Target, diphthine--ammonia ligase: MIAAMWSGGKDSCLAVQRFVKSGGKVDRLICMLNENNTSRAHGLSMEALSRQSEAVGIEAVFGSSTWERYGDVLRRIIEELGIRRVIFGDIFLEEHRSWIESFCSKIDVRPVFPLWGDDTLSLAEEFVAEGFEAYIIAVRKDVDVPILSKKFDEELIETLVNAGIDPCGENGEFHTFVVDGPLFKRKVEFRFGRVWENEKYLGLEVTF

Starting design, a 68-residue minibinder: DLYYFVIVRNGKITRAVIFYEDDDRFRPFRFRFPDDDDDGDSIDDTLERLIELARERFEDDDFDFYDF

Co-folded model of the target and the binder:
């Protein structure tokens, strides 16, 4: 049983794509949600993530908890479903990787990092070149370029580079919602909804 | 403390496992549903009902030796 951590954004999608292209098969998508049943970084609803799961044809599992219980709910998912390998879309944040490796070691699960250490400009270009379609749905408030709602394409990548922003947003500068690409059997049809805001982010709801 | 996971297919919860835990107790509550069920209820409404049911059973255990 092989699962992938699934944020609904470009990095988790590209990580799964690389794994599948190398001959792997992903049996489950693990979506981790806060107490309000939205993804912590992307602000995506369970419905949005479920529509991606259906379009990709890989069953989704949604874990929900407080931040303090994140590890507990993830462990319970892994144990209950007999998961032995988990794919992570992390690229270069050492603190994230250290936590993941420690967590997985404690429960005898093998973490896989298909994107780790690669150049983020090269990864962003690969995502677009593979034919994925995605949109910026959340932007950190200190990002001073107007990228919210924009399609993640070559033009957007150039805008990010020129503004000194990491093209993959790995430091949390922005988050994406993927609606089409090589993994998808059909496009996820959606609309932008209301603007939302919290202490760190300005974002757009994804509705259907 | 409450945490849970659910499996969703065709916009409906087909499986839920809800965990209640405090310093002295840990109790899982498991629910299964047909994946063809078209009852019209939202995922959120279904989940809210399951959480409340599990919470009531967890609190009742403070007074009873068993759930049943």
């Amino acid at each position: 049983m092989i699962a992938a951590m699934w944020s609904g954004g470009k990095d988790s999608c590209l990580a799964v794509q690389r794994f599948v292209k190398s001959g792997g098969k992903v049996d489950r998508l693990i979506c981790m949600l806060n107490e309000n049943n939205t993804s912590r970084a992307h602000g995506l609803s369970m419905e949005a993530l479920s529509r991606q799961s259906e379009a990709v044809g890989i069953e989704a599992v949604f874990g929900s908890s407080t931040w303090e219980r994140y590890g507990d709910v993830l462990r319970r998912i892994i144990e209950e479903l007999g998961i032995r390998r988990v794919i992570f879309g992390d690229i270069f944040l050492e603190e994230h990787r250290s936590w993941i490796e420690s967590f997985c070691s404690k429960i005898d699960v093998r973490p896989v990092f298909p994107l780790w250490g690669d150049d983020t400009l090269s990864l962003a270009e690969e995502f677009v070149a593979e034919g994925f379609e995605a949109y910026i749905i959340a932007v950190r408030k200190d990002v001073d370029v107007p990228i919210l709602s924009k399609k993640f394409d070559e033009e957007l990548i150039e805008t990010l580079v020129n503004a000194g922003i990491d093209p993959c947003g790995e430091n949390g500068e922005f988050h994406t919602f993927v609606v089409d690409g090589p993994l998808f059997k059909r496009k996820v049809e959606f609309r932008f909804g209301r603007v939302w805001e919290n202490e760190k982010y300005l974002g757009l709801e994804v509705t259907f | 403390d409450l945490y849970y996971f659910v499996i969703v297919r065709n916009g409906k919860i087909t499986r839920a496992v809800i965990f209640y835990e405090d310093d002295d107790r840990f109790r899982p509550f498991r629910f299964r549903f047909p994946d063809d069920d078209d009852d019209g209820d939202s995922i959120d409404d279904t989940l809210e009902r399951l959480i409340e049911l599990a919470r009531e059973r967890f609190e009742d255990d403070d007074f009873d030796f068993y759930d049943f």

The site centers on a target strand, A60 to S64. Nearby helices present M46 and E54, along with a face running from R69 to L81 that mixes charged and hydrophobic side chains. The binder's first strand pairs with the target strand, backbone to backbone, joining binder Y4 to target S64 and binder V6 to target F62.

All structures and binding changes here come from a computer model's assessment of predicted interfaces, and none is measured. Each step alters the incumbent, the best design so far, and is compared with it. Substitutions always refer to the binder.

Step 1. What happens with Y4F in the first strand, R30Y in the third and D44T in the helix?

Result: Binding is predicted to weaken greatly, and the starting design stays. In that design Y4 hydrogen-bonds to target N37 and S64, R30 forms a salt bridge with target E80, and D44 has no stable contact. Phenylalanine lacks the hydroxyl and tyrosine lacks the charge, but the variant cannot be placed reliably, so neither loss can be singled out.

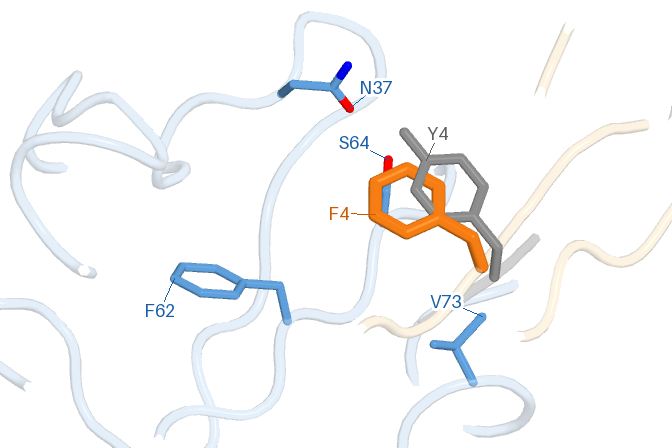
Y4F beside target N37, F62, S64 and V73, with the old side chain gray, the new one orange and target residues blue. These views use one predicted model apiece and draw its polar contacts as dashes; the description keeps to bonds found in a majority of the models.

Step 2. What do Y3D, V6A and I7V, all in the first strand, do together?

Result: Predicted binding is about unchanged, so the incumbent stays. Y3 lies against target S65, R69, D72 and V73. D3 gives up D72 but forms a salt bridge with R69, while binder D1 loses its own. A6 keeps the backbone bond to target F62 without valine's packing on M46 and F62, and V7 adds target L81 to its contacts. Gains and losses may cancel.

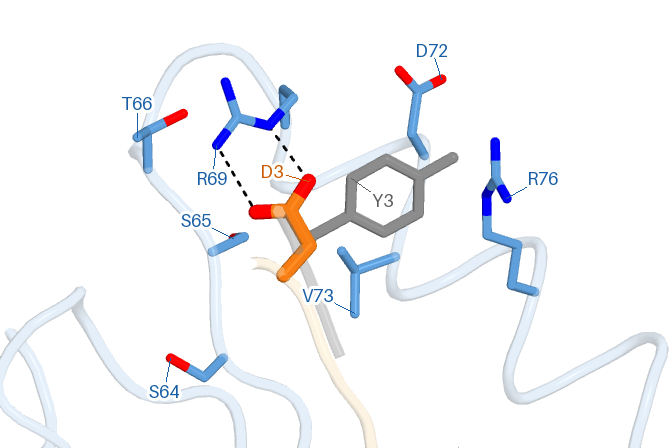
Y3D among target S65, R69, D72 and V73.

Step 3. How does the design respond to F5Y in the first strand and D36P in a loop?

Result: The pair is predicted to weaken binding and is dropped. F5 rests on target V61, R76, I77 and E80. Y5 gains a hydrogen bond to E80 but leaves V61 and R76, and binder Y4 loses a hydrogen bond to target S64. Position 36 makes no stable contact either way, though proline could affect the fold. The cost may come from either substitution.

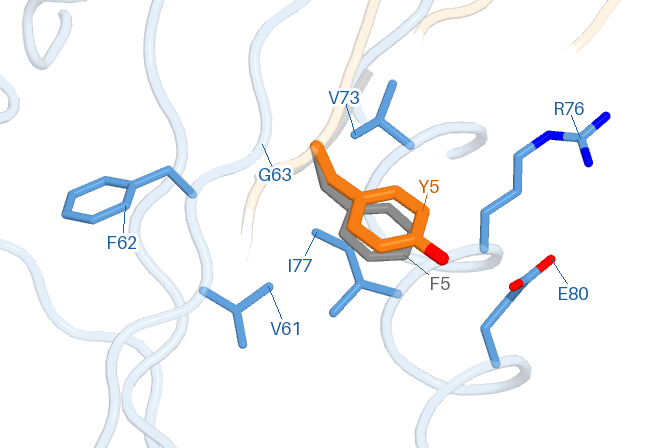
F5Y near target V61, R76, I77 and E80.

Step 4. What follows from P28R in the third strand and S42T in a loop?

Result: Predicted binding strengthens, and both substitutions enter the incumbent. Neither old residue has a stable target contact, nor does T42. R28 just reaches target E80, and binder V17 now packs there too. Arginine may complement that acid, and removing proline may regularize the strand, but such light contacts explain little.

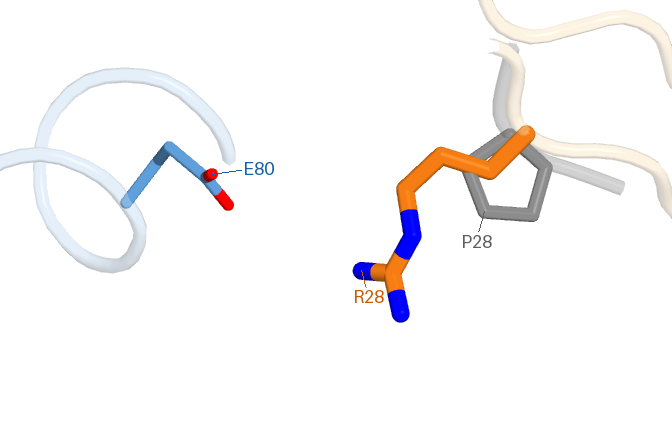
P28R beside target E80.

Step 5. What about F5R and I7L in the first strand, with R15H in the second?

Result: A large weakening of binding is predicted, and the incumbent stands. No dependable pose emerges. Arginine at 5 brings a charge to a spot partly lined by hydrophobic target V61 and I77. Leucine changes the branching of a side chain that rests on target E59, V61 and L81, and the shorter, mostly neutral histidine is a poor substitute in R15's salt bridge with target E80. Any of these could contribute.

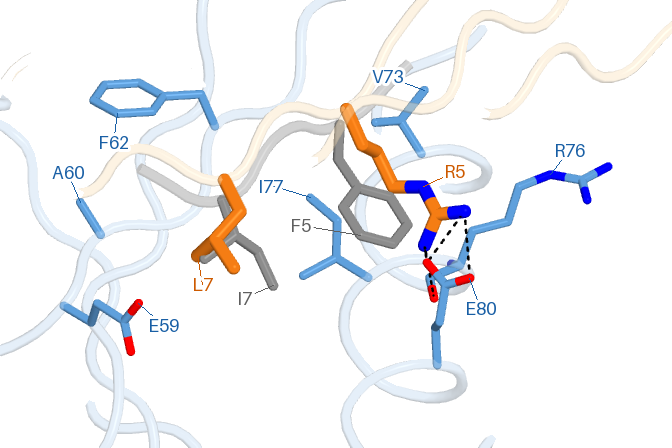
F5R and I7L near target E59, R76, I77 and E80.

Step 6. How do Y3I and I7W in the first strand fare with R28E in the third?

Result: They are predicted to weaken binding sharply, and none is kept. I3 holds target R69 and V73 but loses S65 and D72. The bulky W7 trades target E59 for E80, while E28 no longer reaches E80, whose charge it now shares. Reduced coverage at 3, crowding at 7 and repulsion at 28 are all plausible causes.

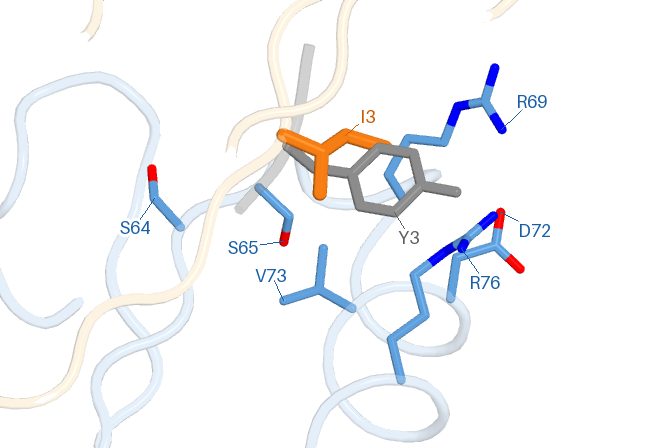
Y3I among target S65, R69, D72 and V73.

Step 7. What comes of Y4A in the first strand and E21A in the second?

Result: Predicted binding is much weaker, leaving the incumbent in place. A4 only grazes target G63 and S64, without the earlier hydrogen bonds, including the backbone pairing. A21 cannot form glutamate's salt bridge with target R69. Binder Y3 and F5 also lose contacts, suggesting that this end of the strand sits less securely.

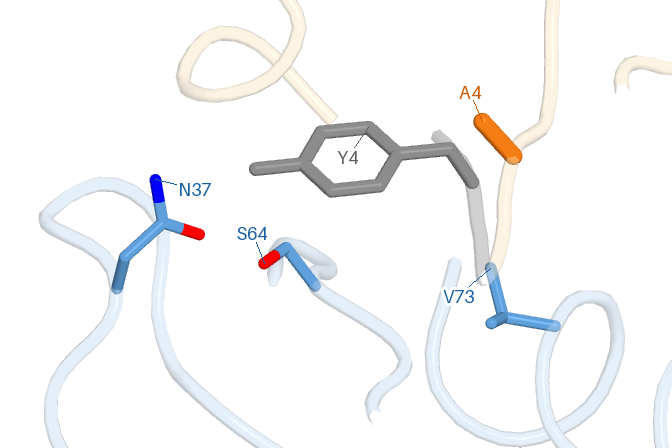
Y4A near target N37, S64 and V73.

Step 8. What is the effect of V6I and R9N in the first strand, N10H in the following loop and F19E in the second strand?

Result: The set is predicted to weaken binding greatly and is discarded. Its placement is too uncertain to read new contacts. Isoleucine enlarges a side chain fitted against target M46 and F62, asparagine removes the charge paired with target E59, and glutamate replaces a ring lying on target R76. N10 has only a faint contact with target E54 to lose. The culprit is unresolved.

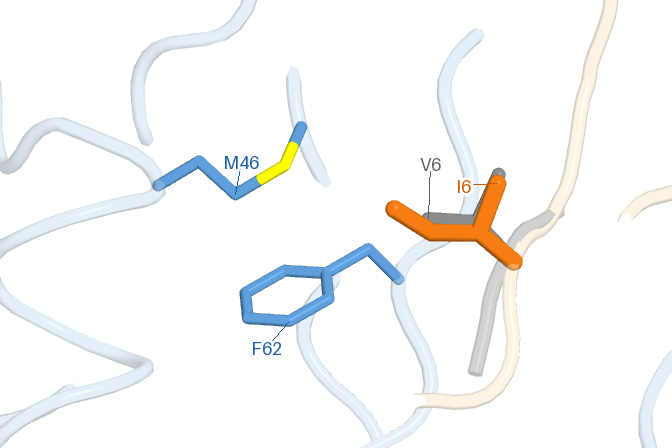
V6I beside target M46 and F62.

Step 9. And V6N and R9H in the first strand, with F26W and R28K in the third?

Result: Here too, predicted binding weakens steeply and the incumbent stays. There is no trustworthy pose. Polar asparagine seems ill suited to target M46 and F62, histidine is unlikely to preserve the salt bridge with target E59, and tryptophan enlarges the ring on target R76. K28 retains a positive charge. Their separate effects are unknown.

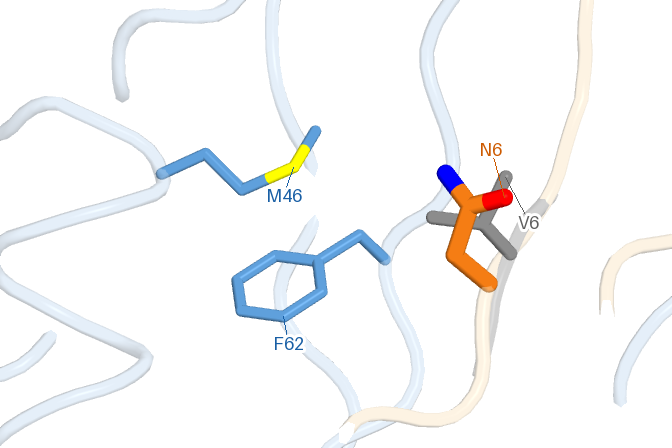
V6N beside target M46 and F62.

Step 10. Where do Y3L and V6I in the first strand, plus F19Y in the second, lead?

Result: Weaker binding is predicted, so they are not carried forward. Like isoleucine before it, L3 touches only target R69 and V73. I6 keeps its backbone bond and packing with target F62 but loses M46, while Y19 still lies on target R76. The thinner packing at 3 and 6 is the likeliest explanation.

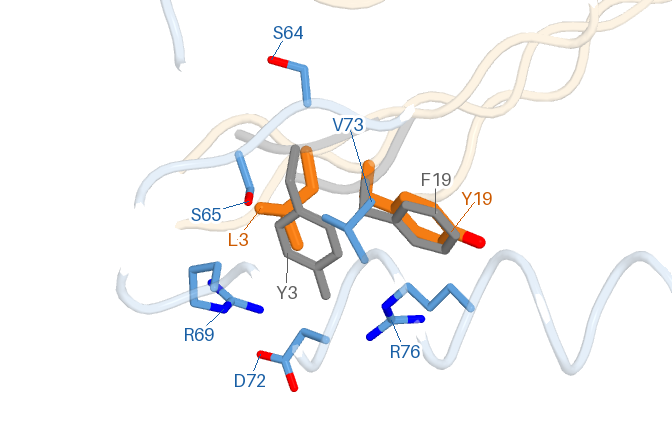
Y3L and F19Y near target S65, R69, D72, V73 and R76.

Step 11. What happens when I7V in the first strand joins I18F in the second and Y66D in a loop?

Result: The trio is predicted to strengthen binding and becomes part of the incumbent. V7 keeps target E59 and V61 and releases L81, which binder F5 picks up. Binder E21 adds packing and a backbone hydrogen bond to target R69. Positions 18 and 66 have no stable target contact before or after. The interface may settle more closely, though no single substitution can claim the gain.

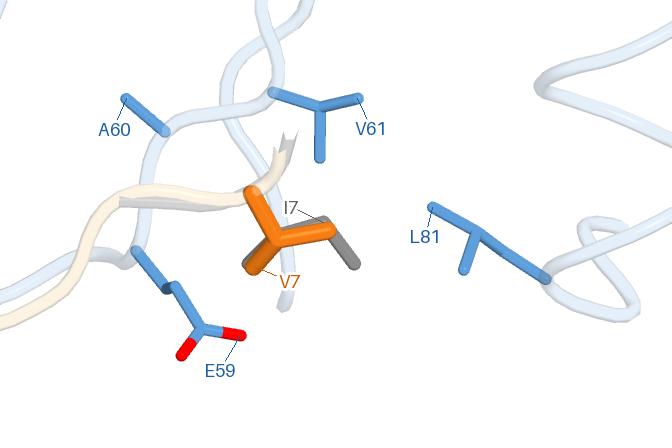
I7V near target E59, V61 and L81.

Step 12. How do D1G at the chain's start and Y4S in the first strand play out?

Result: Predicted binding weakens by a wide margin, and both are rejected. G1 loses aspartate's salt bridge with target R69. S4 brushes target F62, G63, S64 and V73, with neither tyrosine's side-chain hydrogen bonds nor the backbone bond to S64. Binder Y3 also leaves target S65 and D72, so the strand's start may have slipped.

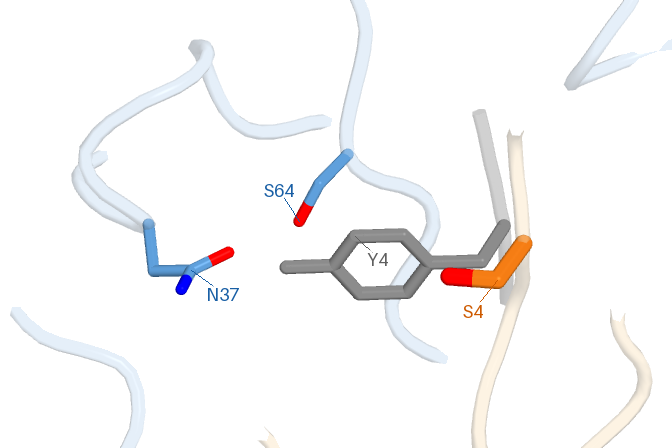
Y4S beside target N37 and S64.

Step 13. What do Y4S, F5Y and R9S in the first strand do alongside L47V in the helix?

Result: Binding is predicted to strengthen, and all four join the incumbent. This time S4 keeps the backbone bond to target S64. Y5 hydrogen-bonds to target E80 while holding V61 and I77, though not R76 or L81. S9 hydrogen-bonds to target E59, which R9 by now scarcely touches. V47 stays on target M46, and binder D44 gains a hydrogen bond to the backbone of target E47. Binder R15 and R30 lose their salt bridges with E80.

Y4S and F5Y each appear earlier in a losing combination, so their value probably depends on their companions.

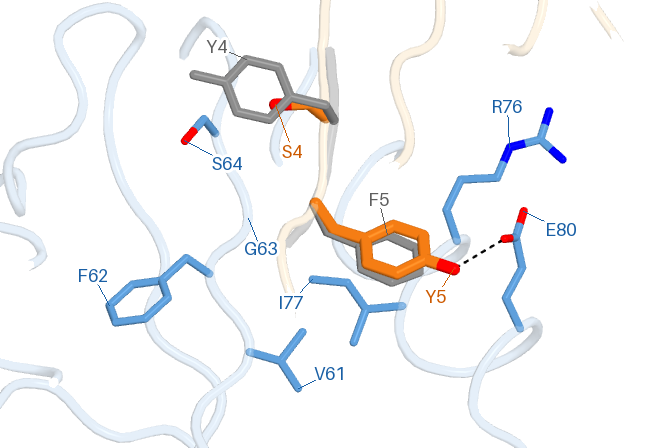
F5Y and Y4S near target V61, S64, I77 and E80.

Step 14. What changes with R15K in the second strand and F26H in the third?

Result: Much weaker binding is predicted, and the incumbent holds. R15 lightly touches target E80 and L81, and K15 only L81. H26 loses phenylalanine's packing on target R76, while binder Y3 and E21 also shed contacts. The smaller, more polar ring may cover the arginine poorly, although it is not tested alone.

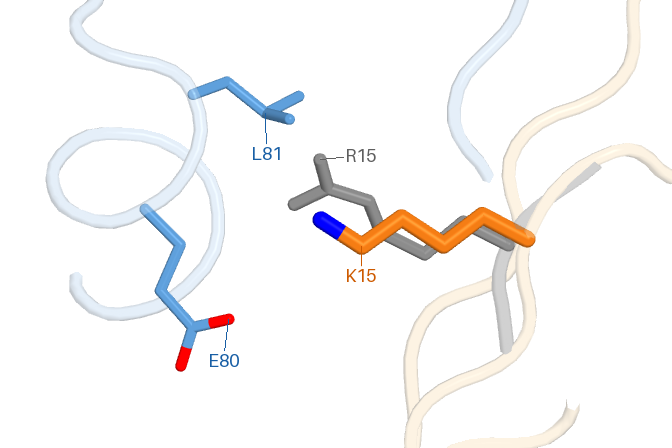
R15K near target E80 and L81.

Step 15. What results from F26W in the third strand and I43L in the helix?

Result: The two are predicted to weaken binding severely, and neither is kept. W26 leaves target R76 for R69 and D72, while binder Y3 loses D72 and binder E21 loses its packing and backbone bond with R69. L43 still touches target M46. The larger ring may be displacing its neighbors.

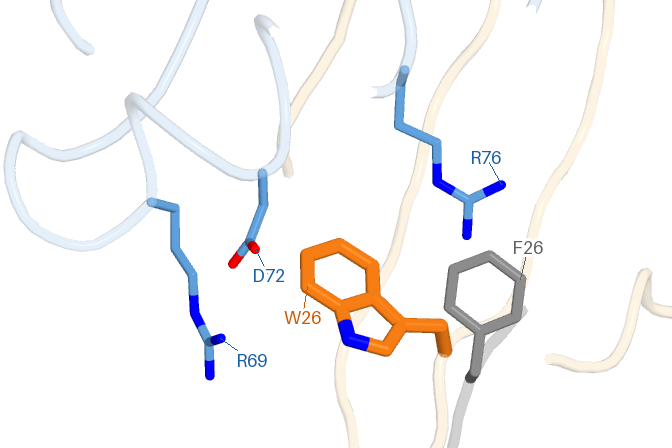
F26W near target R69, D72 and R76.

The best design comes from step 13 and carries Y4S, F5Y, I7V, R9S, I18F, P28R, S42T, L47V and Y66D. Its interface is modelled with confidence, and it is predicted to bind far more strongly than the start.

Best design: DLYSYVVVSNGKITRAVFFYEDDDRFRRFRFRFPDDDDDGDTIDDTVERLIELARERFEDDDFDFDDF

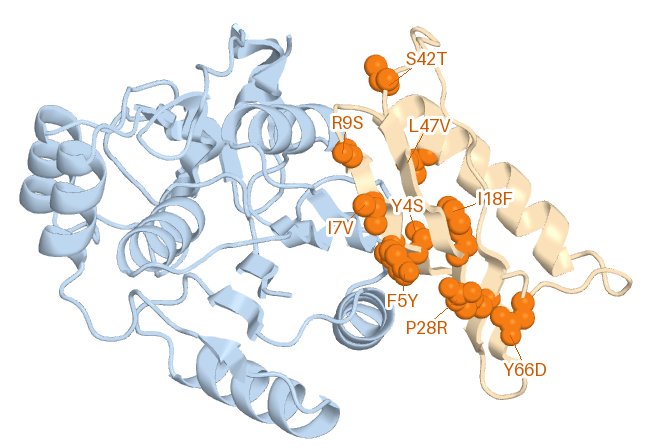
The final complex, with the target pale blue, the binder pale orange and side chains that differ from the start as orange spheres.

What does this target want from a binder? Because substitutions come in groups, each preference is an inference. The predictions favor a paired strand, with binder positions 4, 6 and 8 bonded to the backbone of target S64, F62 and A60. At 4, keeping that pairing seems to matter more than side-chain size. They favor tyrosine at 3 across target S65, R69, D72 and V73, an aromatic ring at 5 on target V61 and I77, and compact, branched hydrophobic residues at 6 and 7.

Around this strand, the favored design places binder F19 and F26 on target R76, and binder I43 and V47 on target M46. Its polar groups answer the target's charges: binder E21 meets R69, binder Y5 and R28 meet E80, and binder S9 meets E59.

The predictions argue against isoleucine or leucine at 3, arginine at 5, isoleucine or asparagine at 6, leucine or tryptophan at 7, and histidine or tryptophan at 26. They also caution against removing the acids at 1 and 21 or placing one at 28.